Scientist: The target is a DUF7661 family protein from Enterobacterales: MMVFNVFGRTIGVKAAESGWKLYRVDLTENKHSPLRGYVIPPDVELNDLTQWLDDIFHEMATAENSEVKHLK

The starting design is a 93-residue minibinder: SRERRALARRRRRRIEFLQDFIAQQEAAGGIDPEDASIVIESTLRFARYAAERARDPALGRRYLRRAERAAREGDEEAALLGLIVVVRLMLAQ

Predicted structure:
């Protein structure tokens, strides 16, 4: 599972049969749960996942959390 | 401008996301009200973000009010379709 910091929120992404599934990730407790309502379309390539997350969640950007970063 | 191009891309991606959400939900047997509620609220936050950055602030506020009405009228599918229309109008700005 790939892990991103999305404007201060930790989001996991896994390839699925019909796109990419999103997860809420807790790195402190090493737990994850599905993020309901969000699926990344299958035509979004691996190298565009960061931009997709930035675009869809951009209303969450603040001065303190201004970027989407790929953590692992 | 770079900021205007980014806003335009975000609007297009929001429309595609909504269309894909509806298609995916229908393929799974119908729109789940809880999933739809999450996506509707996310799209209202996006609409507010876009309205605050409209070239014409008064027009932006009118589109935001239209989005808010669309989100609360009819069933979940009607709300989602209405939001797609409003976000398209914002994209044309």

How does it sit?

Colleague: The structures and binding effects here are all computed, not measured. The binder uses two helices. On the first, Arg9, Arg10 and Arg13 form salt bridges around the target's Asp55, while Phe17 lies against the target's Tyr38, Trp52 and Ile56. Further along, binder Asp20, Phe21 and Gln24 follow the target from Gly37 to Pro41. Binder Asp32, Glu34 and Asp35 pair with the target's Arg36, and the second helix continues to Arg45 and Tyr49, which meet the target's Glu59.

Scientist: What does p.Arg10Thr do in the first round?

Colleague: It is predicted to be severely damaging. Arg10 forms salt bridges with the target's Asp54 and Asp55 and a hydrogen bond with His58. With threonine, no reliable pose emerges, probably because a short, neutral side chain cannot engage those acids.

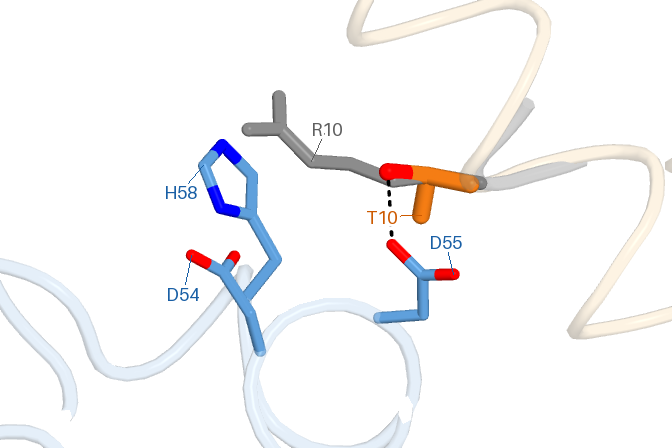
The p.Arg10Thr replacement beside target Asp54, Asp55 and His58, with the old side chain gray, the new one orange and target residues blue. Throughout, dashed lines are the polar contacts of just the one model drawn; the description keeps to bonds found in a majority of the models.

Scientist: What about p.Asp20Tyr with p.Gly74Pro?

Colleague: The modelled interaction gets weaker. Where Asp20 touches the target's Pro41, tyrosine also covers Val39 and Pro42 and hydrogen-bonds to the Ser18 backbone. But the binder's Arg10, Arg13 and Gln24 lose their contacts with target Asp54, Ile56 and Val39, respectively. Position 74 is in a binder loop with no steady target contact either way. Neither replacement can be blamed separately.

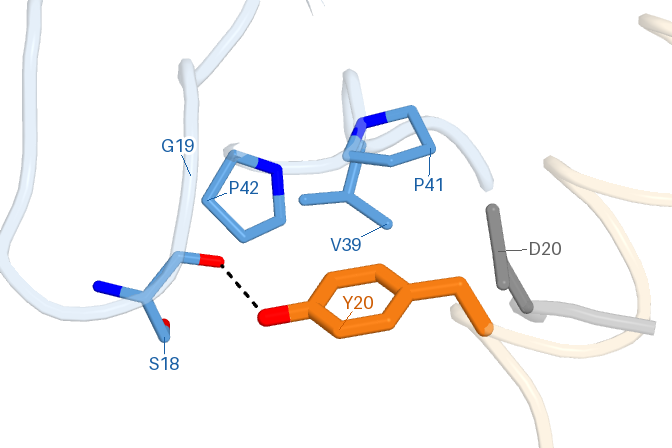
The p.Asp20Tyr replacement with target Ser18, Val39, Pro41 and Pro42.

Scientist: And p.Arg45Lys, on the second helix?

Colleague: That design is much less likely to bind, by the model. Arg45 rests against the target's Glu59 in a salt bridge, and the lysine variant has no dependable pose. The charge is retained, so arginine's reach or its broad, hydrogen-bonding tip may be what matters.

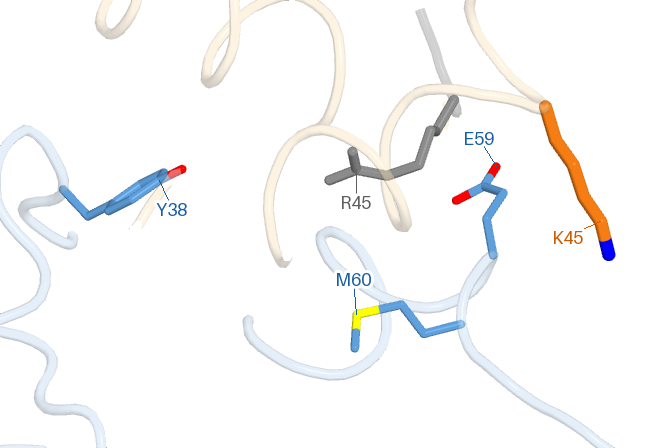
The p.Arg45Lys replacement near target Tyr38, Glu59 and Met60.

Scientist: How do p.Asp35Glu and p.Phe46Tyr fare together?

Colleague: The pair is predicted to be very damaging. Asp35 pairs with the target's Arg36 and touches Gly37, while Phe46 only grazes Glu59. One replacement lengthens an acid and the other adds a hydroxyl. The complex becomes uncertain, and the contacts don't show why.

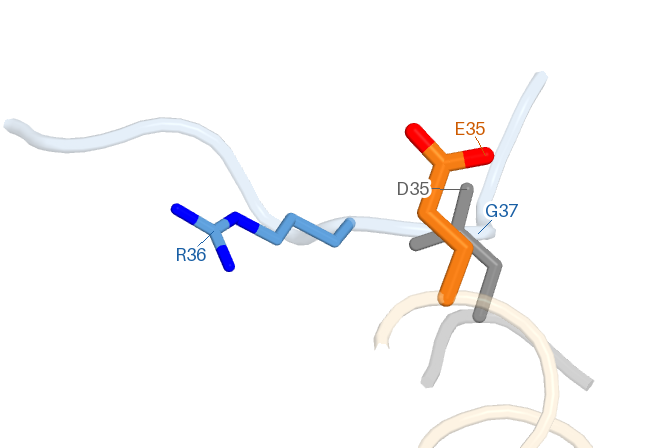
The p.Asp35Glu replacement beside target Arg36 and Gly37.

Scientist: The next round combines p.Arg14Ala and p.Arg45Met.

Colleague: The modelled interaction gets far weaker, with no trustworthy pose. Alanine cannot make Arg14's hydrogen bond to the target's Ile56 backbone, and methionine cannot form a salt bridge with Glu59. Either loss could be responsible.

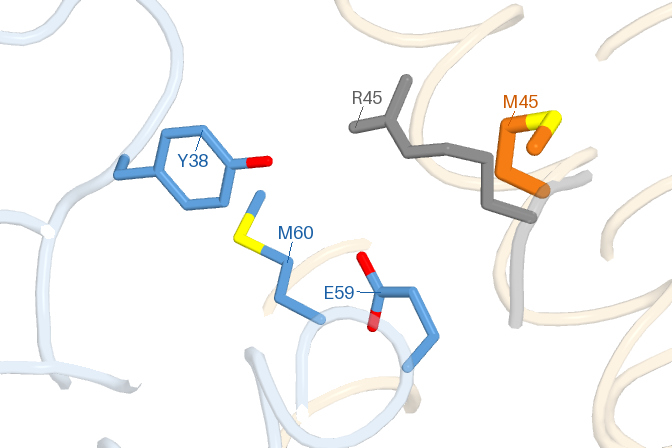
The p.Arg45Met replacement, laid onto the earlier design's pose, near target Tyr38, Glu59 and Met60.

Scientist: What happens with p.Arg9Thr?

Colleague: Binding becomes much less likely, by the model. Arg9 lies against the target's Asp55 and pairs with its charge. Threonine is neutral, and its branched shape is less suited to a helix. The binder no longer settles into a convincing position.

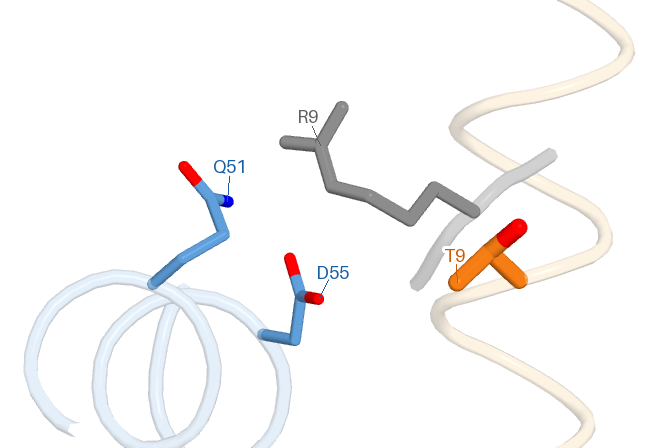
The p.Arg9Thr replacement near target Gln51 and Asp55.

Scientist: And p.Arg9Asn at the same position?

Colleague: It too is predicted to be highly damaging, again leaving the pose unresolved. Asparagine can donate hydrogen bonds, but polarity apparently cannot substitute for a long, positive side chain reaching the target's Asp55.

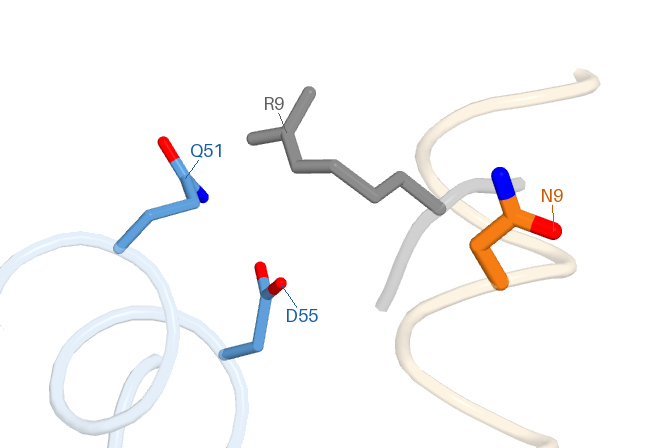
The p.Arg9Asn replacement near target Gln51 and Asp55.

Scientist: What comes of p.Arg13Trp with p.Glu34Asn?

Colleague: The modelled interaction weakens sharply. Arg13 bridges the target's Asp48 and Asp55 and lies against Trp52 and Ile56, while Glu34 pairs with Arg36. Both charges go, a bulky ring arrives, and no credible pose remains. Their shares of the damage are unknown, and the starting design is still the running best.

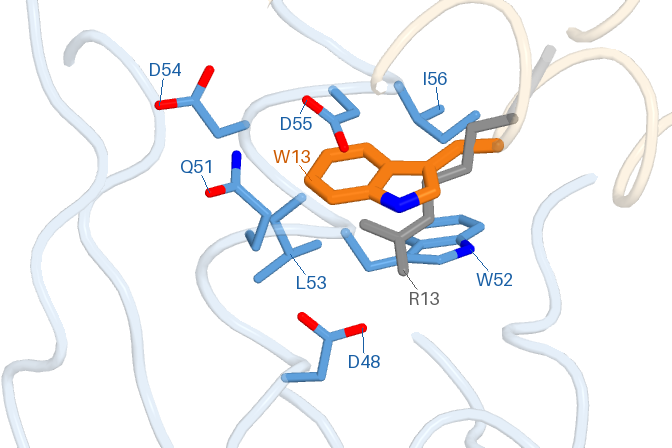
The p.Arg13Trp replacement, laid onto the earlier design's pose, among target Asp48, Trp52, Asp55 and Ile56.

Scientist: What does p.Ile38Val do?

Colleague: It is predicted to be advantageous and becomes the running best. The binder's Ile38 rests on the target's Arg36, whereas the smaller valine just brushes the target's Tyr38. Binder Arg13 also loses contact with target Ile56. These contacts don't explain the gain, though less bulk may let the helix sit more comfortably.

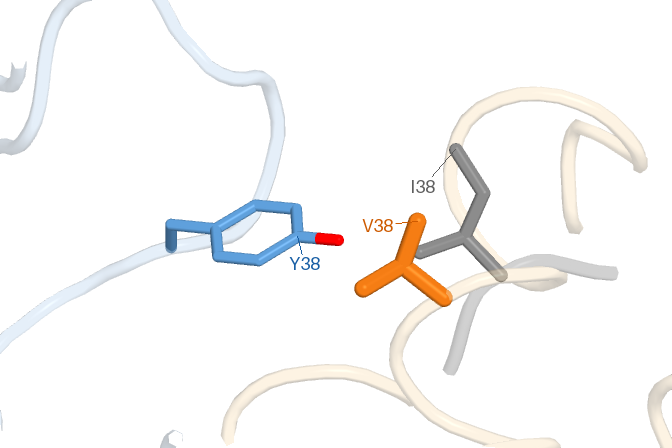
The p.Ile38Val replacement beside target Tyr38, with the old binder laid onto the new pose.

Scientist: With Val38 carried forward, what about p.Arg10Ala and p.Phe17Arg?

Colleague: That variant is far less likely to bind, by the model, and has no reliable placement. Alanine gives up Arg10's contacts with the target's Asp55 and His58. Arginine puts a charge where Phe17 meets the greasy surface of target Tyr38, Trp52 and Ile56. Both are plausible causes.

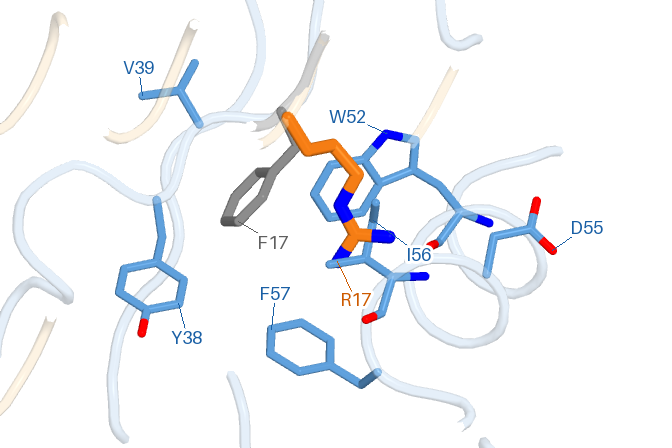
The p.Phe17Arg replacement, laid onto the earlier design's pose, near target Tyr38, Trp52 and Ile56.

Scientist: How do p.Asp20Tyr and p.Gly74Pro behave on this background?

Colleague: The modelled interaction gets much weaker. Asp20 scarcely reaches the target's Pro41 here, while tyrosine again contacts Ser18, Val39, Pro41 and Pro42. The binder's Phe17 and Phe21 gain packing, but its Gln24 loses target Val39 and its Arg45 stops packing against Glu59. Pro74 has no steady target contact, though its rigid backbone might strain a loop that had flexible glycine.

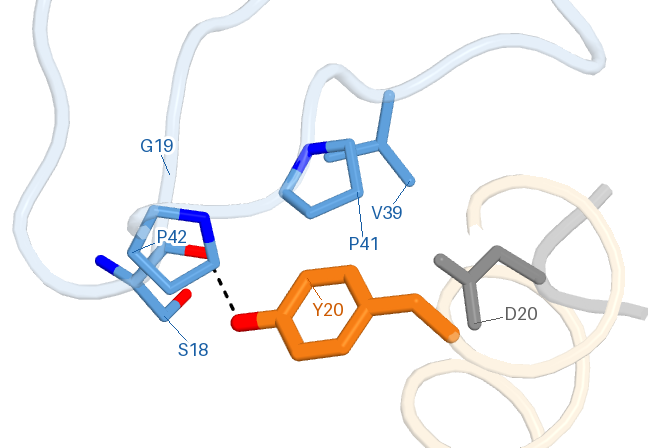
The p.Asp20Tyr replacement with target Ser18, Val39, Pro41 and Pro42.

Scientist: And p.Gln25Tyr with p.Asp32Gln?

Colleague: Together they are predicted to be strongly damaging. In the running best, Gln25 hydrogen-bonds to the backbone of the target's Arg36, and Asp32 sits at that arginine's fringe. Exchanging the amide for a ring and removing the nearby negative charge leaves the docking uncertain. Either could matter.

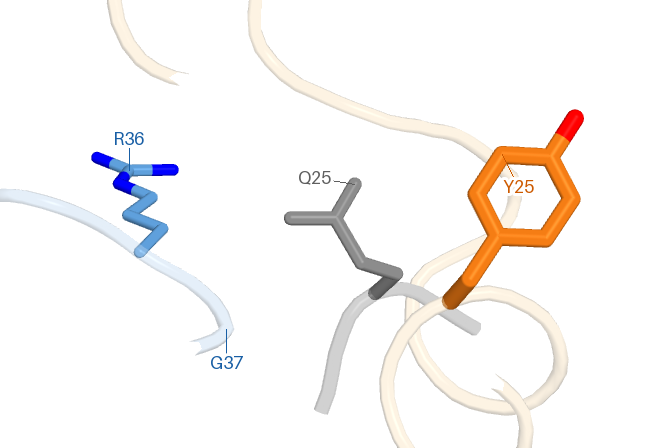
The p.Gln25Tyr replacement beside target Arg36 and Gly37.

Scientist: What does a round of p.Asp20Tyr with p.Asp35Glu give?

Colleague: This design is much more likely to bind, by the model, and becomes the running best. In place of Asp20's glancing contact, Tyr20 spreads over the target's Val39, Ile40, Pro41 and Pro42 and hydrogen-bonds to both the backbone and side chain of Ser18. Glu35 lies against target Arg36 and Gly37, without Asp35's salt bridge or its backbone hydrogen bond to target Tyr38. The binder's Val38 now packs against that tyrosine, while Gln24 loses target Val39.

Scientist: Which replacement deserves the credit?

Colleague: Neither is isolated. A ring suits that proline-rich patch, but Tyr20 makes similar contacts in the pairings with Pro74. Those setbacks, and that of Glu35 with Tyr46, may reflect the partner replacements or the background.

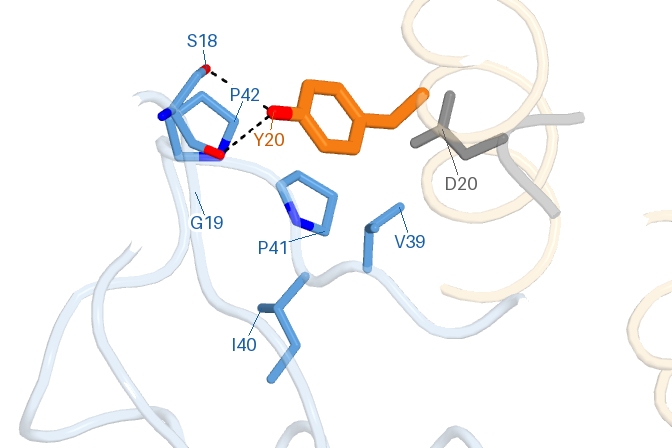
The p.Asp20Tyr replacement with target Ser18, Val39, Ile40, Pro41 and Pro42.

Scientist: Keeping Tyr20, Glu35 and Val38, what about p.Phe21Lys?

Colleague: It is predicted to be tolerated, with about the same result, so the running best keeps Phe21. Like the ring, lysine covers the target's Gly37, and it adds a hydrogen bond to that residue's backbone. Binder Tyr20 loses target Ile40, so gain and loss may cancel.

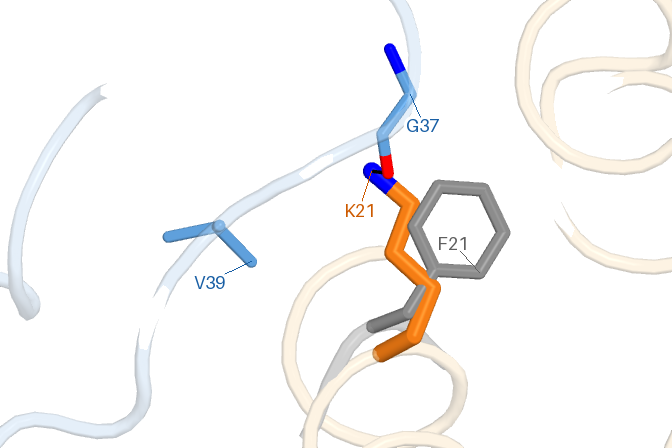
The p.Phe21Lys replacement beside target Gly37 and Val39.

Scientist: And p.Ser42Asn?

Colleague: The modelled interaction gets weaker. Serine and asparagine both touch and hydrogen-bond to the target's Tyr38. However, the binder's Val38 loses its packing on that ring, as do Arg14 on target Ile56 and Tyr20 on target Ile40. The larger side chain may ease the surfaces apart.

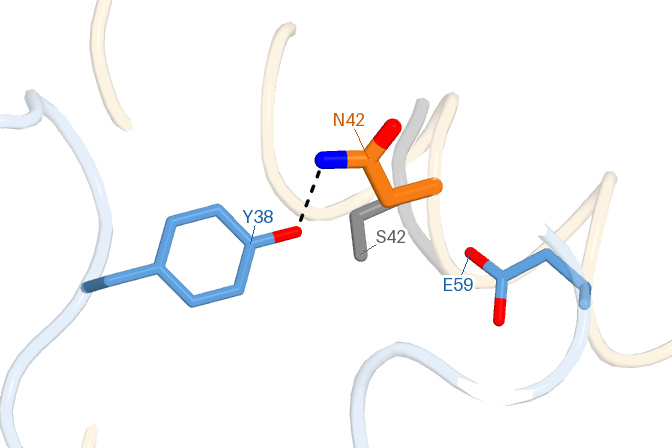
The p.Ser42Asn replacement near target Tyr38 and Glu59.

Scientist: What does p.Arg45Val do?

Colleague: By the model, binding is far less likely. Valine still touches the target's Glu59, but the salt bridge is gone, and binder Tyr49 comes away from His58 and Glu59. Taken with the lysine result, this suggests that arginine specifically secures this end of the interface.

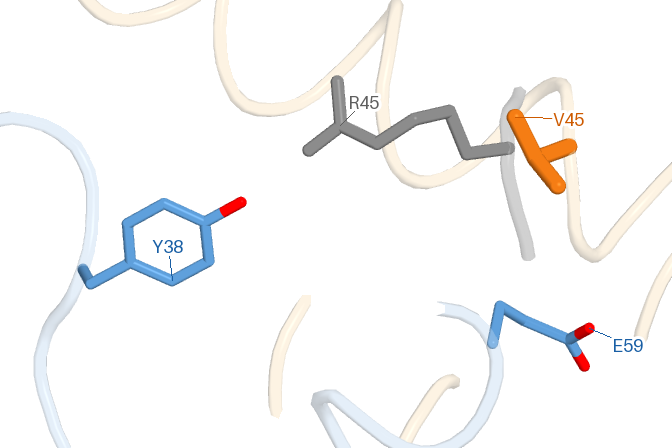
The p.Arg45Val replacement near target Tyr38 and Glu59.

Scientist: How about p.Arg9Lys with p.Glu35Pro?

Colleague: The combination is predicted to be damaging. Lysine barely reaches the target's Gln51 and Asp55, where Arg9 packs against both and pairs with the acid. Proline keeps Glu35's contact with target Arg36 but loses Gly37. Binder Arg10 also loses its salt bridge to Asp55, and Arg14 its packing on Ile56. The arginine cluster seems loosened, though either replacement could contribute.

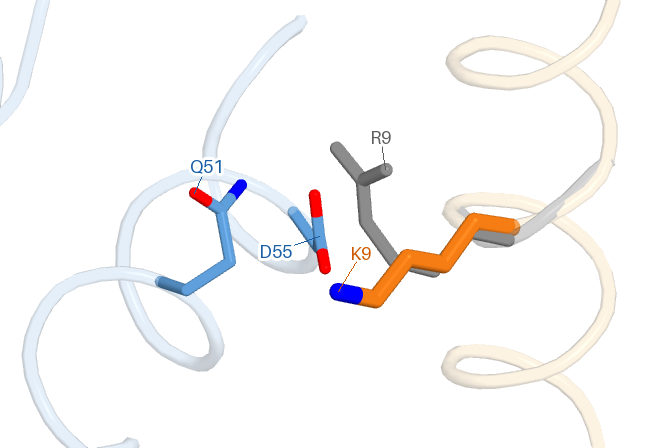
The p.Arg9Lys replacement near target Gln51 and Asp55.

Scientist: And p.Phe21Ser?

Colleague: The modelled interaction becomes much weaker, and the pose shifts. Serine leaves the target's Gly37 to touch Tyr38 and hydrogen-bond to the Val39 backbone. Binder Arg14 and Phe17 find new contacts, but Arg9 loses target Gln51, Arg10 its hydrogen bond to His58, and Arg13 its salt bridge to Asp48. Since lysine is tolerated, position 21 probably needs enough length to cover Gly37, with or without a ring.

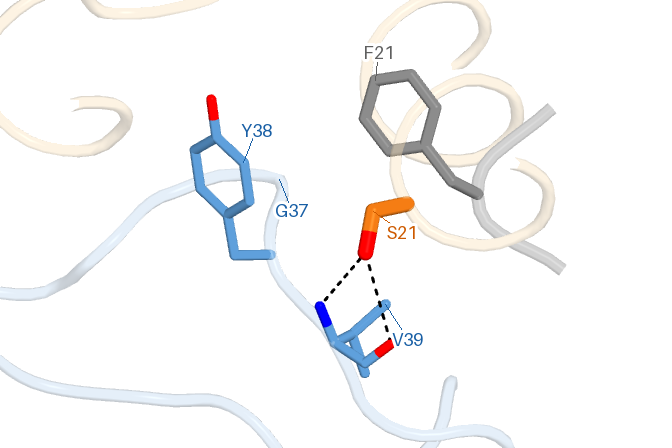
The p.Phe21Ser replacement near target Gly37, Tyr38 and Val39.

Scientist: What follows from p.Arg14Lys with p.Val38Ser?

Colleague: The design is less likely to bind, by the model. Lysine preserves Arg14's packing and backbone hydrogen bond at the target's Ile56. Serine trades valine's packing on target Tyr38 for a hydrogen bond to the Arg36 backbone. Binder Phe46 gains contact with Glu59, but Tyr20 loses its bonds to Ser18 and its contact with Ile40. Those losses may explain the decline, without showing which replacement causes it.

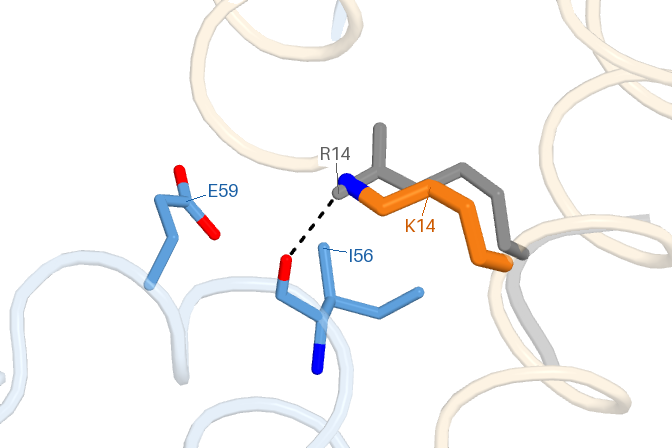
The p.Arg14Lys replacement near target Ile56 and Glu59.

Scientist: Which design is best overall?

Colleague: The one carrying p.Asp20Tyr, p.Asp35Glu and p.Ile38Val. By the model, it is far more likely to bind than the start, and its interface is confidently predicted.

Its sequence is: SRERRALARRRRRRIEFLQYFIAQQEAAGGIDPEEASVVIESTLRFARYAAERARDPALGRRYLRRAERAAREGDEEAALLGLIVVVRLMLAQ

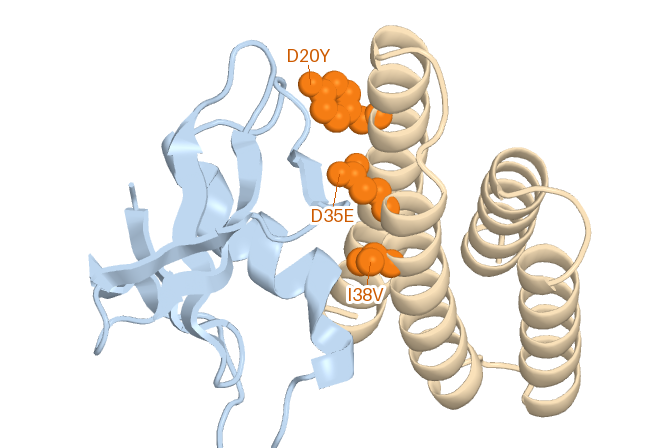
The whole final complex, with the target pale blue, the binder pale orange and the side chains that differ from the start as orange spheres.

Scientist: So what does this target want from a binder?

Colleague: The predictions favor arginines facing its acids: binder positions 9, 10 and 13 around target Asp55, and position 45 at Glu59, with Tyr49 alongside. The evidence is clearest for 9, 10 and 45, each changed alone.

They also favor covering its exposed rings and backbone. In the best design, Phe17 meets target Tyr38, Trp52 and Ile56, Arg14 bonds to the Ile56 backbone, and Tyr20 spans Ser18 and the stretch from Val39 to Pro42. Position 21 suits phenylalanine or lysine over target Gly37. Compact Val38 and Ser42 fit against the target's Tyr38, while Glu34 and Glu35 sit by its Arg36. Support for Tyr20 and Glu35 comes only as a pair. The binder's Glu16 remains near the like-charged target Asp43, and changing it is untested.

The predictions argue against shortening or neutralizing the key arginines, using lysine at 45, shrinking 21 to serine or enlarging 42 to asparagine. They also discourage accepting a new local contact when it costs established ones elsewhere.